Antibody Fv variants against the ribonuclease P protein component

The starting design is an antibody Fv modelled against a loop and a neighbouring helix of the ribonuclease P protein component from Gammaproteobacteria.

Target sequence: MPWRVWGALRVNNQVKWGTEPSRNPVDACLPRQVRLRRAGDFRNLFARPAISVDACFAVRARRNGDQPARLGLAVSKKCARRAVDRNRIKRVVRESFRCRRHRLHGIDLVVVCRQRAVTLPNSRLFPSLTAHWKRLCATS

Starting design: VH: QVQLVQSGAEVKKPGASVKVSCKASGYNLTEYAIHWVRQAPGQGLEWMGRILMAGGITKYAPRLQDRVTMTRDTSTSTVYMELSSLRSEDTAVYYCASTTNDNSYWGQGTTVTVSS VL: DVVMTQSPLSLPVTLGQPASISCKSSQSLLDSDSNKFLNWFQQRPGQSPRRLIYQISKRQPGVPDRFSGSGSGTDFTLKISRVEAEDVGVYYCLQQGPISLLFGQGTRLEIK

Numbering is sequential along each chain. Antibody residues are marked VH or VL; unmarked residues are the target's.

Along the Arg63 to Pro68 stretch, VL Phe37 covers Arg63, Asn64 and Gly65, while VL Ser34 and VL Pro98 also meet Arg63. VH His35 and VL Gln96 engage Asp66, VH Asn101 reaches Asn64 and Gln67, and VH Tyr32 rests on Pro68. VH Leu52, VH Ala54 and VH Ile57 face a patch formed by His102, Arg103 and His105. Salt bridges join VH Glu31 to Arg101 and VL Asp33 to Arg48.

All structures and outcomes here come from computation, not experiment. Each variant is built on and compared with the template, the best design so far.

Problem: VL Phe37 lies across Arg63, Asn64 and Gly65. Might the VL Phe37His variant be expected to bind more poorly?

Solution: Yes, poorer binding is expected, and the template stands. Histidine hydrogen-bonds to the backbone of Arg63 and Gly65 and still lies against Asn64 and Gly65, while VH Glu31 reaches Pro68. The new bonds may not repay the cost of burying a more polar ring.

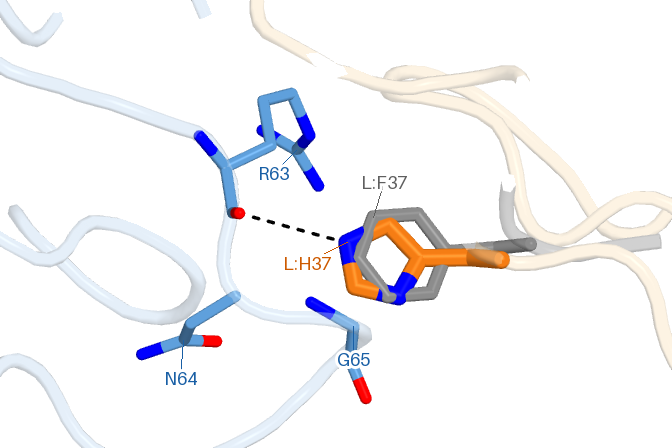
VL Phe37His beside Arg63, Asn64 and Gly65, with the old side chain gray, the new one orange and target residues blue. In every panel, a dashed line is a polar contact in that particular model; some don't hold up in repeat predictions, and the text doesn't count them.

Problem: VH Leu52 rests against His105. Is the predicted effect of VH Leu52Ser on affinity positive, negative, or null?

Solution: Strongly negative, so leucine stays. The variant cannot be placed reliably on the target, leaving its contacts unknown. Small, polar serine probably removes important hydrophobic packing.

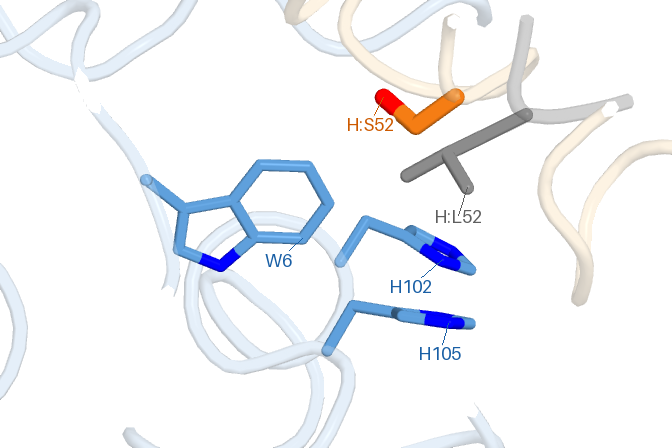
VH Leu52Ser with Trp6, His102 and His105.

Problem: VL Pro98 touches Arg63. True or false: the VL Pro98Asp variant is predicted to bind less tightly than the template.

Solution: False; predicted binding is roughly equal, and the template is kept. Aspartate retains the contact and adds a salt bridge to Arg63. The Fv shifts, bringing VH Thr100 against Gln67 but taking VH Ile57 off His102, so gains and losses may cancel.

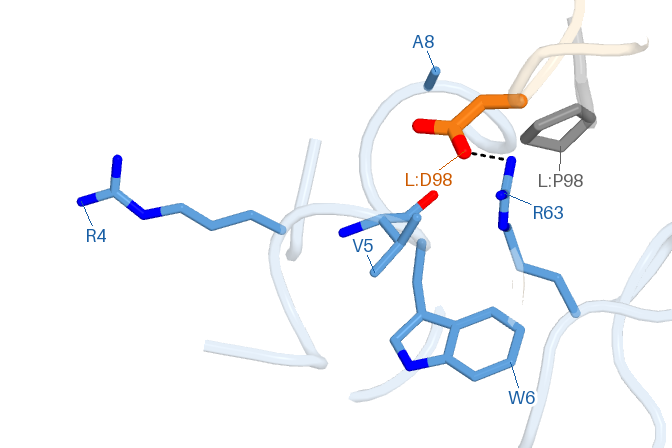
VL Pro98Asp with Arg4, Val5, Trp6, Ala8 and Arg63, the old binder overlaid on the new pose.

Problem: VH Thr100 grazes Asp66 and Gln67, while VH Asn101 hydrogen-bonds to the Asn64 backbone and leans on Gln67. Does VH Thr100Glu + VH Asn101Thr compromise modelled binding?

Solution: Yes, modelled binding suffers, and the pair is dropped. Glutamate only brushes Gln67, threonine bonds to Gln67 instead of Asn64, and VH Ile57 leaves His102. Either the lost backbone bond or an acid near Asp66 could be responsible.

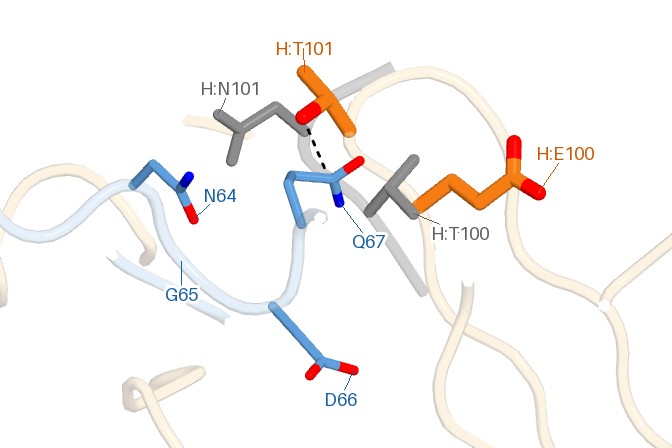
VH Thr100Glu + VH Asn101Thr with Asn64, Gly65, Asp66 and Gln67.

Problem: VL Asp33 pairs with Arg48, and VL Phe37 covers Arg63 to Gly65. Should VL Asp33Glu + VL Phe37Tyr go into the affinity-maturation round?

Solution: No; the pair is predicted to undermine binding. In a shifted pose, glutamate hydrogen-bonds to Asn44 instead of pairing with Arg48, and tyrosine keeps Asn64 and Gly65 but loses Arg63. VH His35 gains packing against Asp66. Either loss might explain the decline.

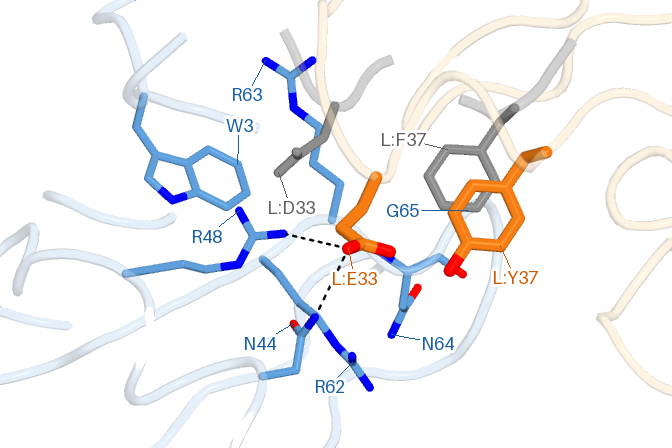
VL Asp33Glu + VL Phe37Tyr with target residues including Asn44, Arg48 and Arg63 to Gly65.

Problem: The VL Phe37 ring spans Arg63 to Gly65. Might the VL Phe37Leu variant be expected to bind more poorly?

Solution: Yes, poorer binding is expected, so phenylalanine remains. Leucine reaches only Arg63, although VH Glu31 gains Pro68 and VL Asp33 gains Arg62. Taken with the histidine and tyrosine variants, this suggests that the stretch prefers a flat, nonpolar ring.

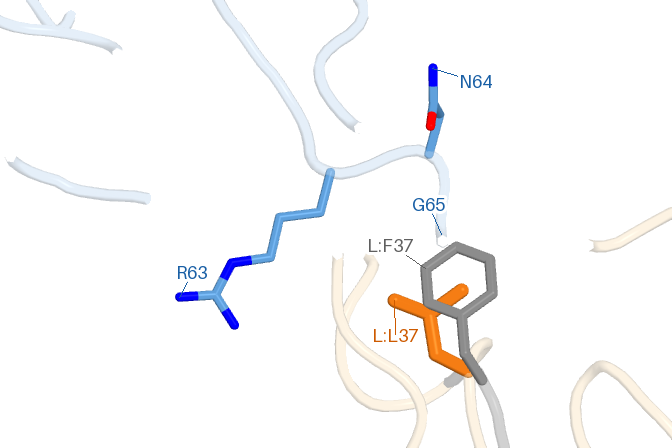
VL Phe37Leu with Arg63, Asn64 and Gly65.

Problem: VH Thr99 makes glancing contact with Asp66, as VL Ile99 does with Ser140. Is the computed effect of VH Thr99Asp + VL Ile99Leu on affinity positive, negative, or null?

Solution: Negative, and neither change is kept. Aspartate skims Gln67, and leucine finds no lasting partner. The Fv moves, gaining contacts that include a salt bridge from VH Arg50 to Asp66. However, VH Asn101 loses its Asn64 bond, VH Ile57 leaves His102 and VL Pro98 leaves Arg63. These losses may dominate, but neither change can be singled out.

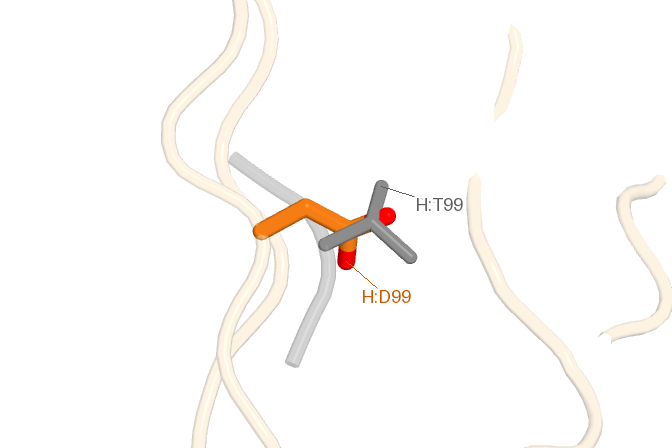
VH Thr99Asp, with no target residue near enough to draw.

Problem: VH Leu52 contacts His105. True or false: the VH Leu52Ile variant is predicted to bind less tightly than the template.

Solution: False; it is predicted to bind more tightly and becomes the template. Isoleucine keeps His105, and the pose adjusts so that VH Glu31 meets Pro68. Unlike serine, it preserves hydrophobic bulk, and branching nearer the backbone may fit this patch better.

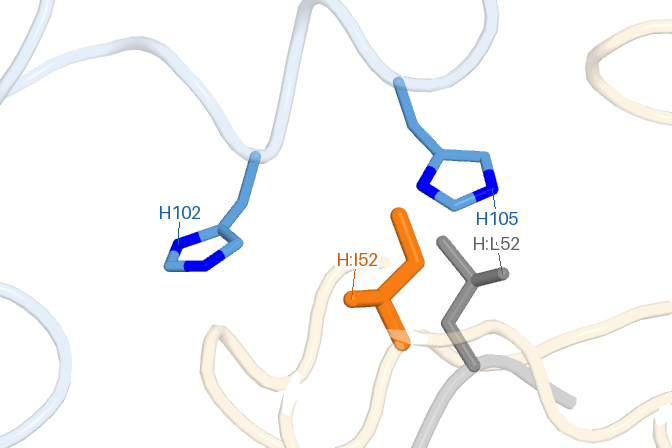
VH Leu52Ile with His102 and His105.

Problem: VH Glu31 touches Pro68 and forms a salt bridge with Arg101. Does VH Glu31Asp compromise predicted binding?

Solution: No, the prediction about matches the template, which is retained. Aspartate makes the same contacts, suggesting that charge matters more than length here.

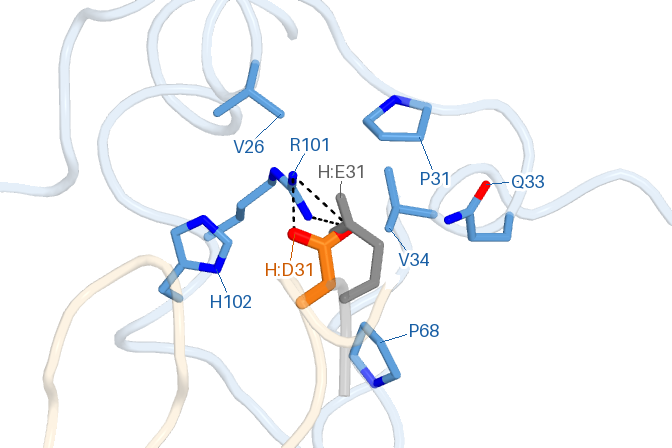
VH Glu31Asp with target residues including Val34, Pro68, Arg101 and His102.

Problem: VL Leu30 has no consistent contact with the target. Should VL Leu30Ala go into the affinity-maturation round?

Solution: Optional; computed binding seems unaffected, and the template keeps leucine. Alanine also fails to engage the target, which probably explains the indifference.

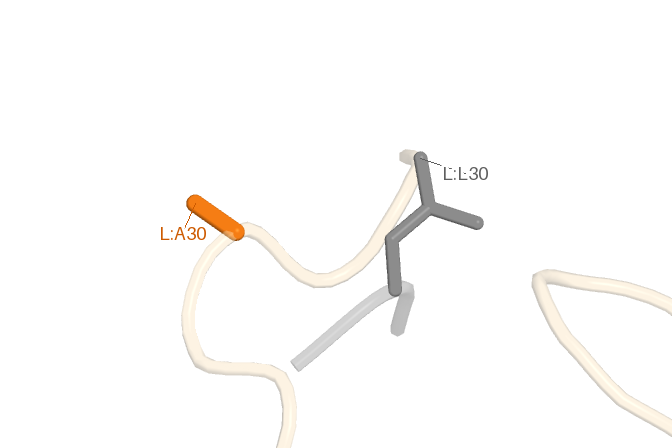
VL Leu30Ala, the old binder overlaid on the new pose, with no target residue near enough to draw.

Problem: VH Asn101 bonds to the Asn64 backbone and rests on Gln67. Might the VH Asn101Phe variant be expected to bind more poorly?

Solution: Yes, far poorer binding is expected, and asparagine stays. The ring lies against Asn64 and Gly65, the pose moves, and VL Ser34 loses its hydrogen bond to Arg63. A bulky side chain unable to replace asparagine's bond probably unseats the Fv from this loop.

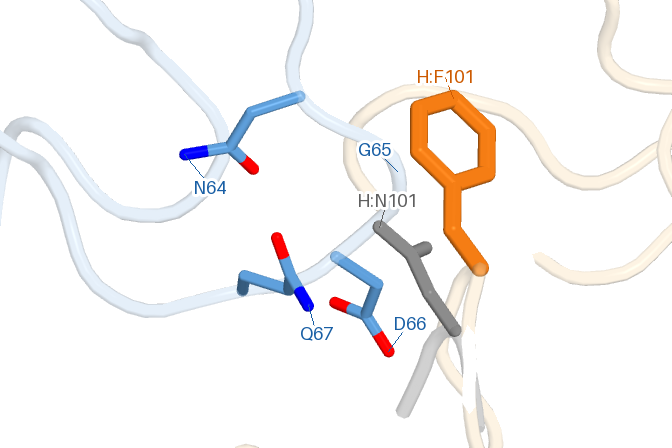
VH Asn101Phe with Asn64, Gly65, Asp66 and Gln67.

Problem: VH Ala54 sits against His102. Is the predicted effect of VH Ala54Glu on affinity positive, negative, or null?

Solution: Negative, so alanine is retained. Glutamate still touches His102, but the bond between VL Ser34 and Arg63 disappears. A long, charged side chain may suit this spot poorly, though the local contacts do not show why.

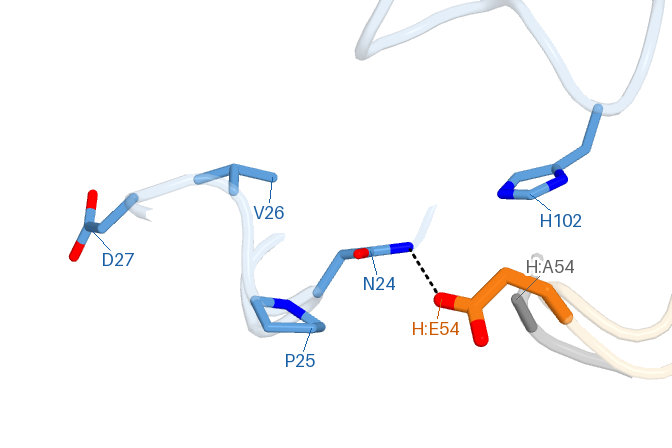
VH Ala54Glu with Asn24 to Asp27 and His102.

Problem: VL Gln96 lies against Asp66. True or false: the VL Gln96Ile variant is predicted to bind less tightly than the template.

Solution: False; tighter binding is predicted, and this becomes the template. Isoleucine covers Gly65 as well as Asp66, and its backbone hydrogen-bonds to Arg63. As the Fv resettles, VH Ala33 meets His105, VH Thr100 meets Asp66, VL Pro98 trades Gly106 for Ser140, and VH Asn101 loses its Gln67 packing. A branched, nonpolar side chain may fit better over the backbone that glycine leaves exposed.

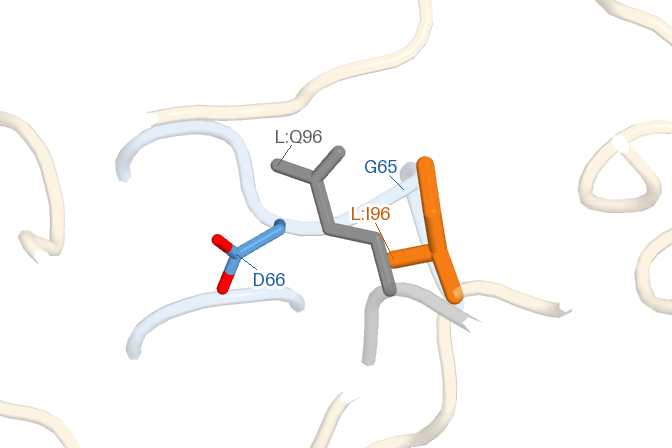
VL Gln96Ile with Gly65 and Asp66.

Problem: VH Glu31 now engages Pro68, Arg101 and His102, while VH Thr100 presses against Asp66 and Gln67. Does VH Glu31Asp + VH Thr100Val compromise modelled binding?

Solution: No, it is a predicted improvement, and both changes enter the template. Aspartate keeps glutamate's contacts, while valine only grazes Gln67. In the shifted pose, the backbones of VH Thr99 and VH Asn101 hydrogen-bond to Gln67, and VH His35 closes against Asp66. VL Asp31 loses a salt bridge to Arg48, and VL Ile96 its bond to Arg63. Since VH Glu31Asp is neutral on an earlier template, valine may help by reseating its loop, but it is never tested alone.

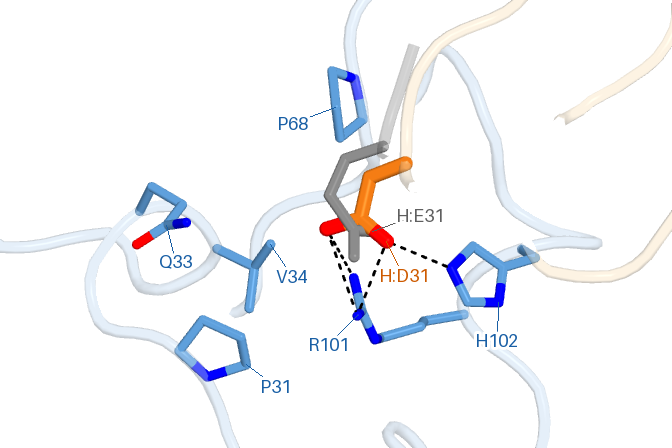
VH Glu31Asp with target residues including Pro68, Arg101 and His102.

Problem: VH Ala33 touches His105, while VL Asp33 pairs with Arg48 and rests on Arg63. Should VH Ala33Phe + VL Asp33Tyr go into the affinity-maturation round?

Solution: No; the pair is predicted to undermine binding severely. Phenylalanine reaches Pro68 and His105. Tyrosine lies along Ala61 to Arg63 and hydrogen-bonds to Thr139, but gives up the salt bridge. The pose shifts, and VH Asp31 and VH Ile52 both lose His102. Crowding, lost charge or both may be responsible.

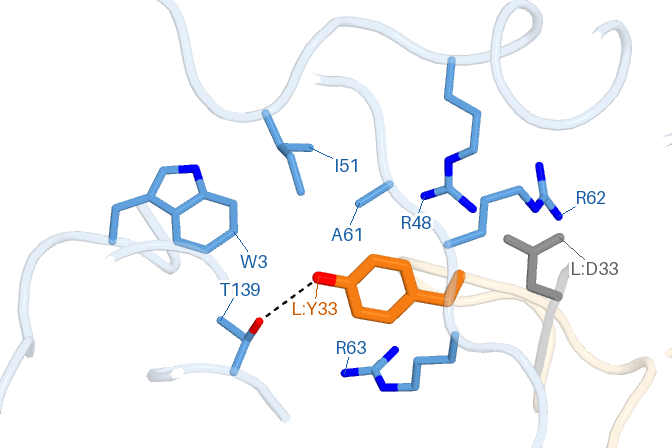
VL Asp33Tyr with target residues including Arg48, Ala61 to Arg63 and Thr139, the old binder overlaid on the new pose.

The best design overall carries VH Glu31Asp + VH Leu52Ile + VH Thr100Val + VL Gln96Ile. It is predicted to bind far better than the starting design, and its interface is modelled with confidence.

Final design: VH: QVQLVQSGAEVKKPGASVKVSCKASGYNLTDYAIHWVRQAPGQGLEWMGRIIMAGGITKYAPRLQDRVTMTRDTSTSTVYMELSSLRSEDTAVYYCASTVNDNSYWGQGTTVTVSS VL: DVVMTQSPLSLPVTLGQPASISCKSSQSLLDSDSNKFLNWFQQRPGQSPRRLIYQISKRQPGVPDRFSGSGSGTDFTLKISRVEAEDVGVYYCLQIGPISLLFGQGTRLEIK

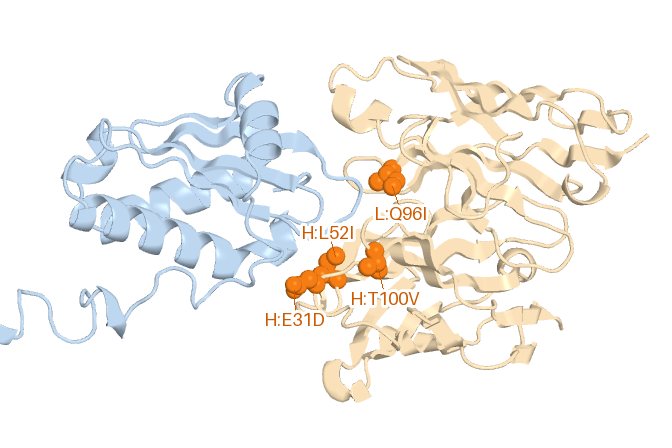
The whole final complex, with the target pale blue, the binder pale orange and side chains that differ from the start as orange spheres.

Against this target, the predictions favor close cover of Arg63 to Pro68, with a nonpolar aromatic ring at VL 37 and a branched hydrophobic side chain at VL 96. Hydrogen bonds complete that cover, from VH His35 to Asp66 and from the backbone on either side of VH Val100 to Gln67, with compact, polar asparagine retained at VH 101. At His102 and His105, they favor isoleucine at VH 52, alongside VH Ile57 and small alanines at VH 33 and VH 54. Acids at VH 31 and VL 33 complement Arg101 and Arg48.

The predictions disfavor a small polar residue at VH 52, a long acid at VH 54, a bulky ring at VH 101 and the tested replacements for VL Phe37. From paired changes only, they also caution against acids at VH 99 or VH 100 and large rings at VH 33 and VL 33.